User: The target is a bacterial DNA alkylation repair enzyme.

Target sequence: MTEEFIQRLDALKADPSEYVRKSVGNALRDISKKFPDFIRKEVETWSLDSKEIKQVYHLASKLIKD

Starting binder: SVTPDEILEELKSKPRLGKLFEEFGDRVIFDLLAIGIGDGDKFKDKFDEYESPESHEDFKEFLEKLAEENAEELIEFLSEFLEMVLEVLEEAN

This is the structural model for those sequences.
């Protein structure tokens, strides 16, 4: 189950739809309020190759501290 | 027809999902539902037909249109997706 969810997030972080990308970023940000290590571990695996993925990364990691 | 509030109420009536609604507010739940729909083959084409939502209000209207076609199938799909999210978060804790 965890691997399936991660695969869905990976696919959707670069989705052509901005709404889908923003929903991913916003959901990850809100989840990180309760599960910061889980979200940090996931987003740190991302290659920030495009501005679209950078946008999602920024949203998802906004509340996470090192 | 089924309203967005009735969709949420049906999802909240699922015994396991109540915990998700206790942990997260409606706004977060709607973000999760958008992820589930954006990933699923069944409903993804509807983003093109109804034009992608730009806000939670647009998304609620989008859900209402989907429910007009088959509310039972939509609710089952969303319920299964939310159960998967809950399992993931339980494992992370």
């Amino acid at each position: 189950m965890t691997e399936e969810f991660i695969q869905r997030l990976d696919a959707l972080k670069a989705d052509p739809s901005e709404y889908v990308r923003k929903s991913v970023g916003n959901a990850l940000r809100d989840i990180s309020k309760k599960f910061p290590d889980f979200i940090r571990k996931e987003v740190e695996t991302w290659s920030l190759d495009s501005k679209e993925i950078k946008q999602v990364y920024h949203l998802a990691s906004k509340l996470i501290k090192d | 027809s089924v309203t967005p509030d009735e969709i949420l109420e049906e999802l909240k009536s699922k015994p396991r999902l109540g915990k998700l609604f206790e942990e997260f507010g409606d706004r977060v739940i709607f973000d999760l539902l958008a992820i589930g729909i954006g990933d699923g083959d069944k409903f993804k084409d509807k983003f093109d037909e109804y034009e992608s939502p730009e806000s939670h209000e647009d998304f609620k209207e989008f859900l209402e249109k989907l429910a007009e076609e088959n509310a039972e199938e939509l609710i089952e799909f969303l319920s299964e997706f939310l159960e998967m999210v809950l399992e993931v978060l339980e494992e992370a804790n």

Advisor: Every structure described here, and every gain, loss or tie, is computed rather than measured.

User: What happens when the binder takes F24W, I35H and N93F together?

Advisor: Binder F24 rests against target I31 and K34, I35 against target S23 and V24, and N93 against target F35. This variant underperforms the start by a wide margin in silico. It has no reliably predicted placement on the target. A polar histidine may suit the partly nonpolar site of I35 poorly, but no single mutation can be blamed.

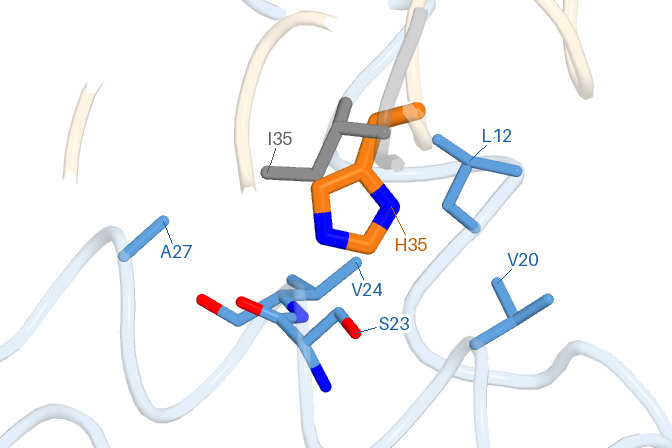
Binder I35H near target S23 and V24, with the old side chain gray, the new one orange and target residues blue. Only one of the repeated predictions is pictured each time, with dashes for its possible hydrogen bonds; only those that persist from model to model count as bonds in the text.

User: What about G38R?

Advisor: Binder G38, in helix 3, only grazes target L12. The mutant outperforms the start in silico and becomes the best design so far. R38 lies against target L12, D15 and V20 and forms a salt bridge with D15, which binder K44 gives up. Arginine probably fits because its long stem covers nonpolar surface while its charged tip reaches the acid.

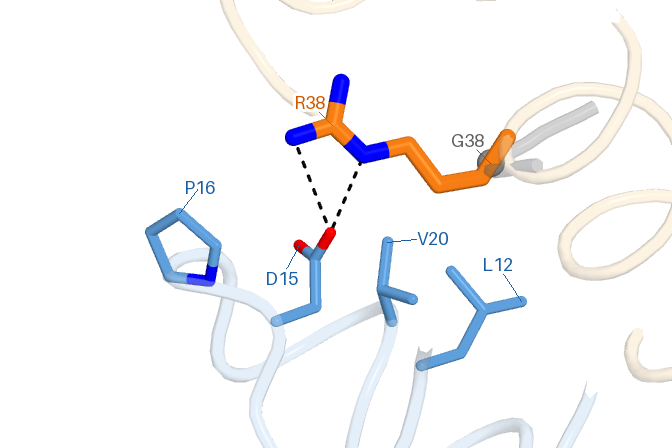
Binder G38R with target L12, D15 and V20.

User: And adding L32Y and S55Q to that?

Advisor: Binder L32 makes faint contact with target A27 and I31, as S55 does with target Y19. The pair performs on a par with the best design so far in silico and is dropped. Y32 settles against A27, while Q55 stays peripheral. Contacts appear elsewhere at target S23 and Y19 but fade at D30 and I31, perhaps an even trade.

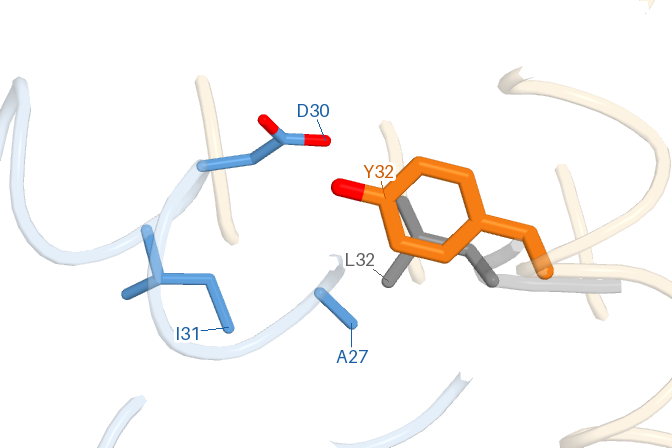
Binder L32Y beside target A27, D30 and I31.

User: How does L89M fare?

Advisor: Binder L89, in helix 6, sits against target F35 and F38. The computed result is a tie, so leucine stays. Methionine keeps F35 and exchanges F38 for target I31, suggesting that this nonpolar patch accepts more than one shape.

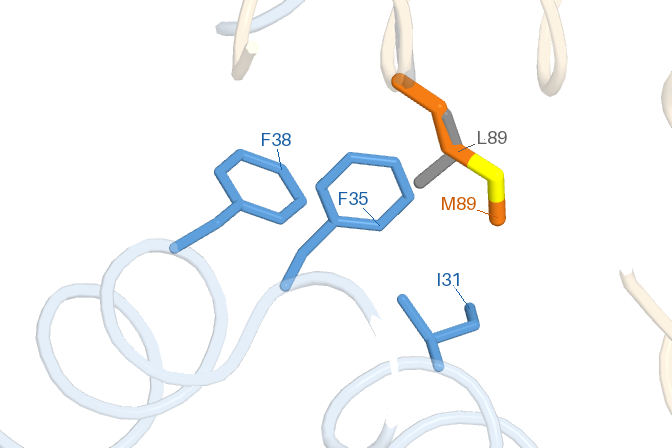
Binder L89M among target I31, F35 and F38.

User: What do F24L and P53Y do?

Advisor: Both are in binder loops, F24 touching target I31 and P53 touching target Y19. Together they underperform in silico. The new residues keep those partners, but binder E23 loses its salt bridge to target K34, and R38 loses packing against target L12 and D15. These indirect losses may outweigh small additions at target A27 and Y19.

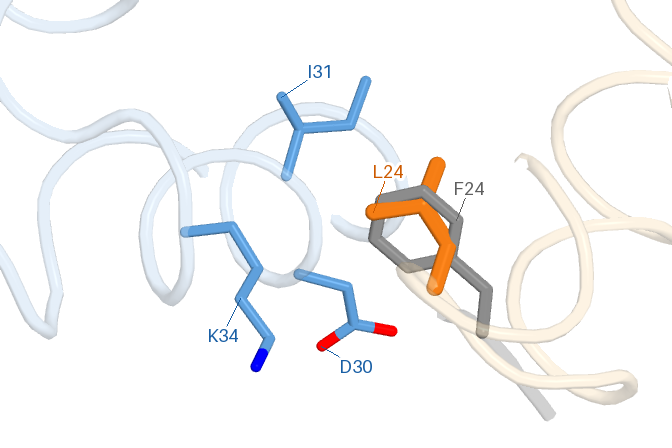
Binder F24L near target D30, I31 and K34.

User: Suppose the step is R38Y, P53V and E54I.

Advisor: Binder R38 spans target L12, D15 and V20, while P53 leans on target Y19 and E54 just brushes it. In silico, this combination underperforms the best design so far. Y38 covers target L12, Y19 and V20 but cannot form the salt bridge to D15. The loop contacts look unchanged, so the missing charge is a plausible cause, though it is not isolated.

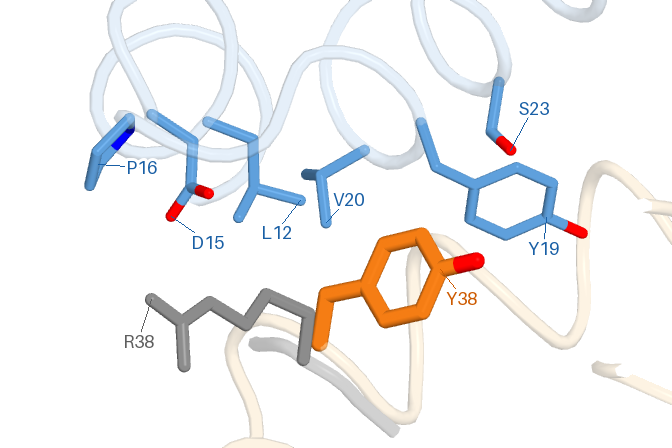
Binder R38Y with target L12, D15, Y19 and V20.

User: What about S52L alone?

Advisor: Binder S52 is a loop residue at the edge of target S17. Replacing it gives a design that underperforms in silico. Leucine makes fuller contact with S17, but binder F47 comes away from target V20. A greasy group against a polar serine probably offers little in return.

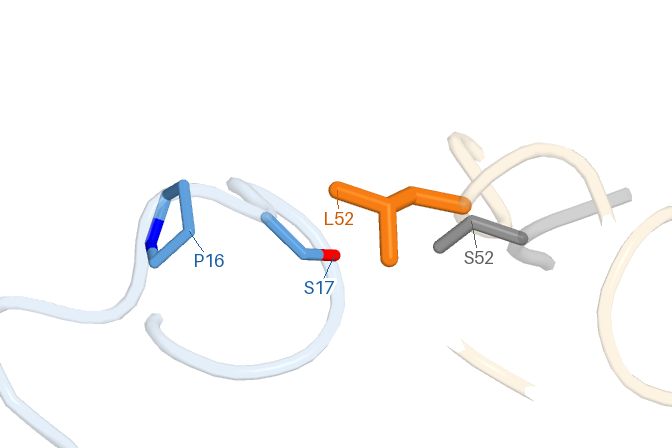
Binder S52L beside target P16 and S17.

User: How do M84E, V88E and L89E turn out?

Advisor: All lie along binder helix 6. M84 touches target F5, V88 touches target M1, T2, F5 and F38, and L89 touches target F35 and F38. The glutamate variant underperforms in silico. E84 and E89 form salt bridges with target R8 and K34, respectively, and E88 hydrogen-bonds to T2 and, through its backbone, to M1. These bonds apparently do not make up for lost cover over the target's phenylalanines.

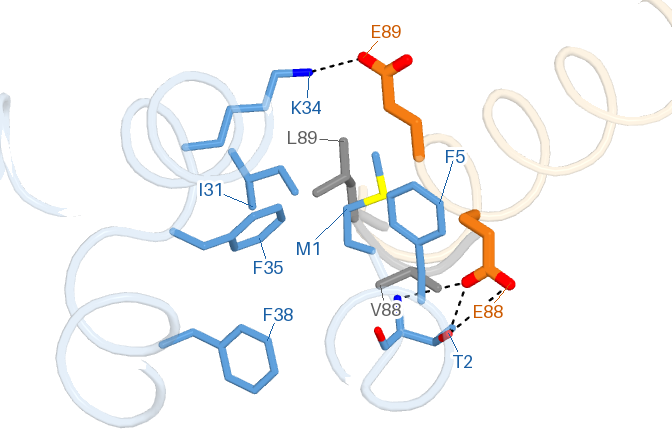
Binder V88E and L89E with target T2, F5, K34, F35 and F38.

User: And V28S, D39S and L89A?

Advisor: Binder V28 lies against target D30, D39 forms a salt bridge with target R8, and L89 covers target F35 and F38. This set outperforms the best design so far in silico, and all three mutations carry forward. S28 hydrogen-bonds to D30, S39 hydrogen-bonds to R8 while touching target L12, and A89 retains only F35. Small hydroxyl groups may suit these charged neighbors, but the credit cannot be divided.

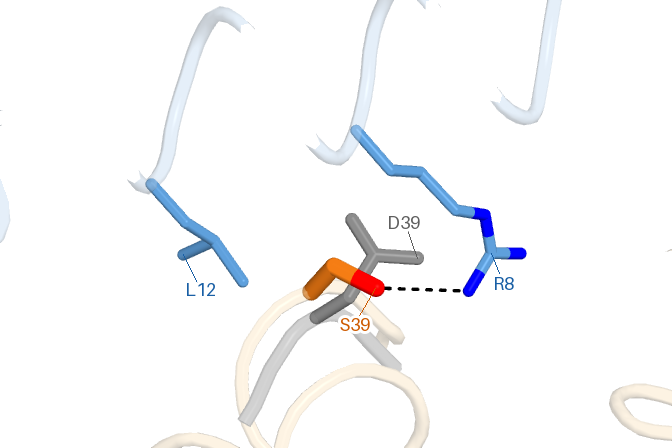
Binder D39S next to target R8 and L12.

User: From there, what do R38H and S52L give?

Advisor: Binder R38 still contacts target L12, D15 and V20, and S52 now hydrogen-bonds to target S17. The result underperforms in silico. H38 keeps L12 and V20 but loses D15, and L52 finds no stable partner. Both lost polar interactions could matter, and S52L is unfavorable even alone.

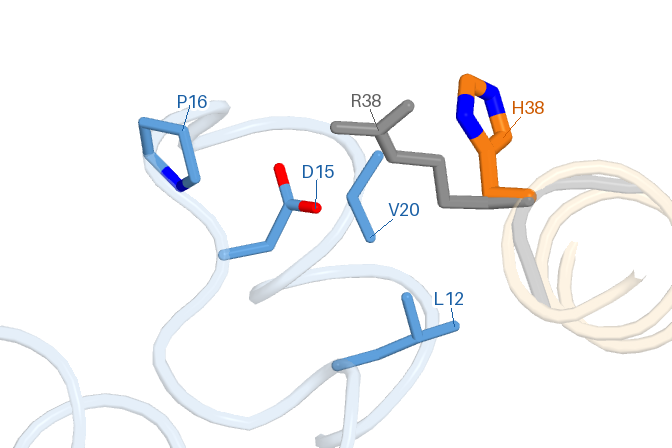
Binder R38H facing target L12, D15 and V20.

User: What about G36R, H56F and V88I?

Advisor: Binder G36 scarcely reaches target R8, H56 skims target Y19, and V88 sits on target T2, F5 and F38. In silico, the variant underperforms severely. I88 keeps the same partners and F56 remains marginal, but R36 puts a positive charge beside R8, and binder F81 and M84 lose their contact with that arginine. Charge repulsion or crowding is a likely contributor.

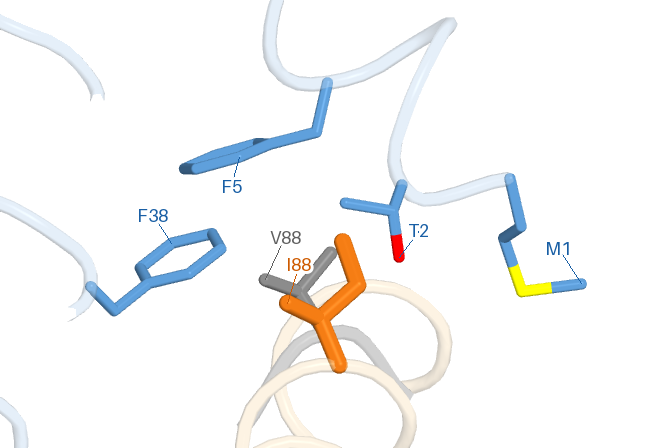
Binder V88I among target T2, F5 and F38.

User: How does the design respond to I35F and S39E?

Advisor: Binder I35 nestles among target L9, L12, S23 and V24, and S39 contacts target R8 and L12. This step greatly underperforms in silico. No trustworthy arrangement of the complex emerges, so there are no new contacts to interpret. Both replacements are larger and may overcrowd this face of helix 3.

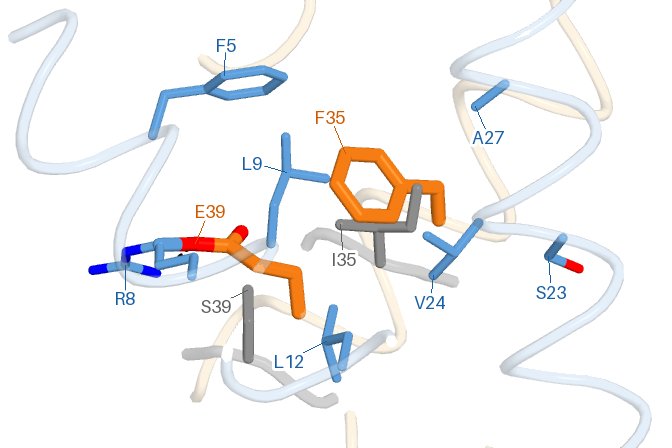
Binder I35F and S39E with target R8, L9, L12, S23 and V24.

User: And V88Y with A89L?

Advisor: Binder V88 touches target T2, F5 and F38, while A89 reaches only target F35. The pair outperforms the best design so far in silico and is kept. Y88 lies across target F5, I6 and F38, the restored L89 meets target I31 and F35, and binder L32 now reaches F5. Fuller coverage of this nonpolar surface probably helps, though neither mutation is tested alone.

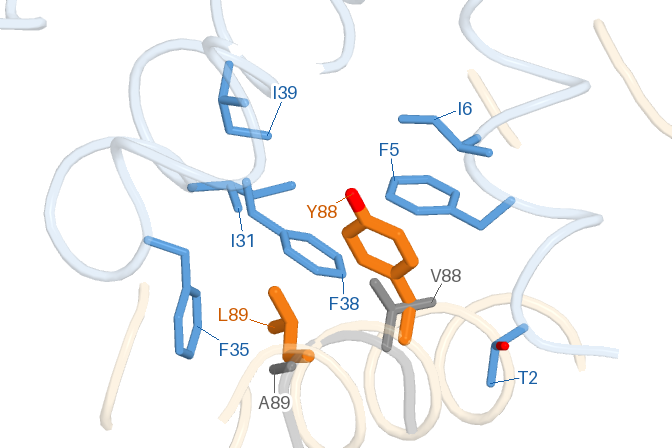
Binder V88Y and A89L with target F5, I6, I31, F35 and F38.

User: What does N93F do by itself?

Advisor: N93, the binder's C-terminal residue, rests on target F35. With phenylalanine there, the design underperforms in silico. F93 still touches F35, and binder H56 even gains a hydrogen bond to target Y19, so the contacts do not explain the decline.

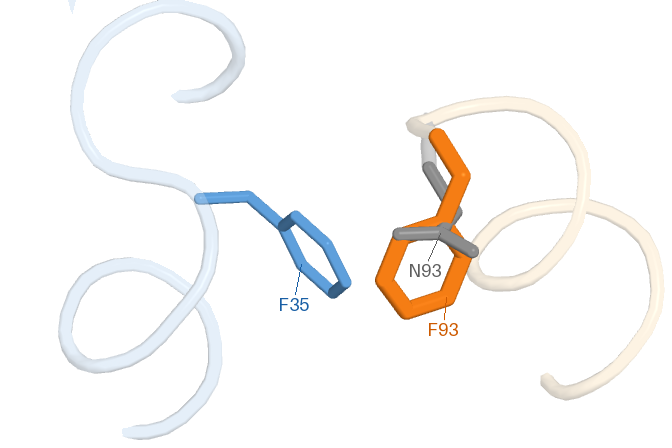
Binder N93F beside target F35.

User: And N93L?

Advisor: This replaces the same asparagine next to target F35, and it also underperforms in silico. Leucine preserves that contact, with no changes elsewhere. Perhaps the chain end is exposed enough to favor a polar side chain.

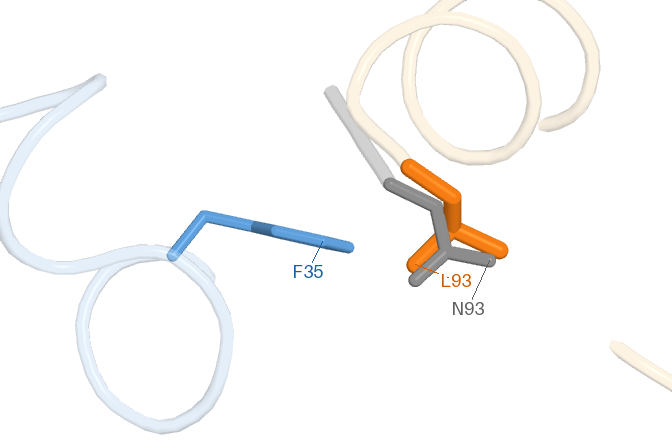
Binder N93L beside target F35.

User: What is the effect of G36Q and R38F?

Advisor: Binder G36 is at the fringe of target R8, while R38 covers target L12 and V20 and pairs with D15. The double mutant falls far short in silico, underperforming the best design so far. Q36 hydrogen-bonds to R8 and binder F38 meets target L12, Y19 and V20, but the salt bridge is gone. Binder L32, I35 and F47 also lose target F5, L9 and V20, respectively. The missing charge and added bulk in helix 3 may both contribute.

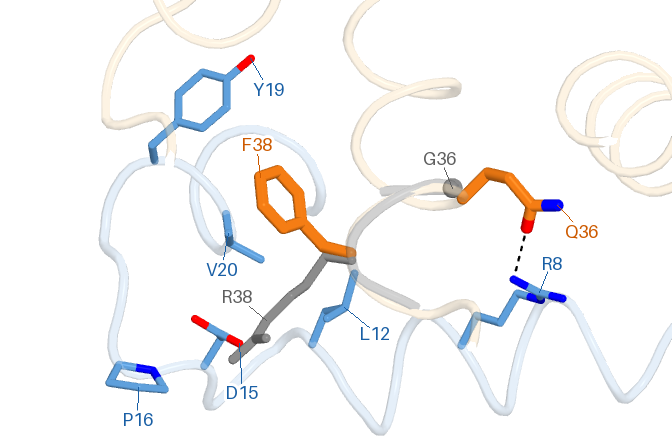
Binder R38F and G36Q with target R8, L12, D15, Y19 and V20.

User: What comes of A92L?

Advisor: Binder A92 touches target F35 and F38 from helix 6. The mutant roughly matches the best design so far in silico, so alanine remains. L92 has the same partners, but binder Y88 loses F38 and L89 loses F35, while contacts grow around target Y19. The larger residue may simply displace its neighbors.

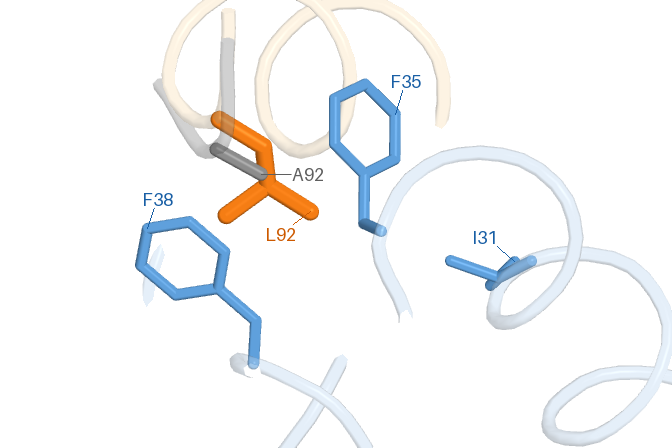
Binder A92L near target I31, F35 and F38.

User: How about S52Y with F59L?

Advisor: Binder S52 only lightly touches target S17, and F59, in helix 5, lies against target Y19. In silico this step comes out about level, and it is not kept. Y52 reaches target V20 as binder F47 loses it, and L59 largely lets go of Y19 as binder A34 and H56 engage it. These exchanges may cancel out.

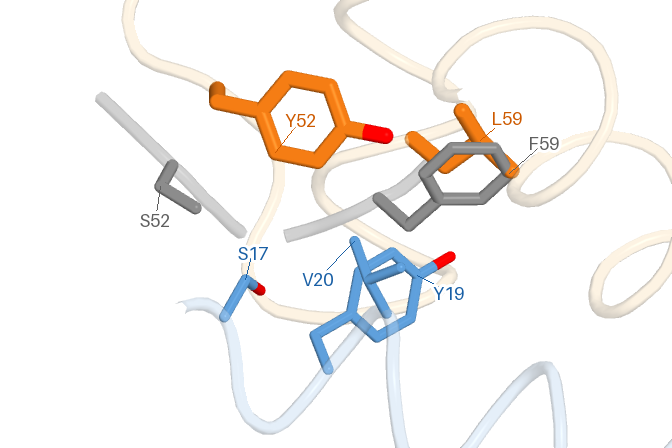
Binder S52Y and F59L with target S17, Y19 and V20.

User: Which design ranks highest overall?

Advisor: It is the one carrying V28S, G38R, D39S and V88Y, with leucine back at position 89. It far outperforms the start in silico, and its interface is confidently predicted.

Final binder: SVTPDEILEELKSKPRLGKLFEEFGDRSIFDLLAIGIRSGDKFKDKFDEYESPESHEDFKEFLEKLAEENAEELIEFLSEFLEMVLEYLEEAN

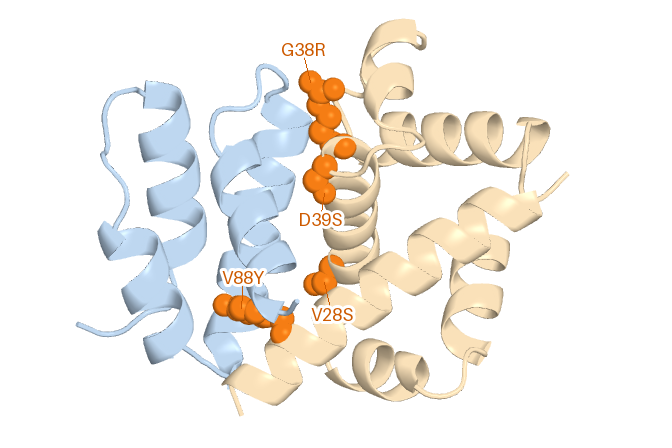
The final complex, with the target pale blue, the binder pale orange and the side chains that differ from the start as orange spheres.

User: What does this target want from a binder?

Advisor: The predictions favor an interface carried mainly by binder helices 3 and 6. In helix 3, the clearest preference is arginine at 38, covering target L12 and V20 and pairing with D15. Isoleucine at 35 fits among target L9, L12, S23 and V24. Serines at 28 and 39 offer hydrogen bonds to target D30 and R8, though their support comes from a combined step.

In helix 6, the favored side chains cover the target's nonpolar surface: binder M84 and V85 on target F5, Y88 across target F5, I6 and F38, and L89 against target I31 and F35. Positions 89 and 92 tolerate some variation in nonpolar shape. Around the edges, the top design keeps binder E23 paired with target K34, F47 on target V20, and P53 and F59 on target Y19.

The predictions argue against leucine at binder position 52 and large nonpolar residues at 93. Less certainly, since these mutations come in groups, they also disfavor aromatic rings at 35 or 38, long side chains at 36, and glutamates along the nonpolar face of helix 6.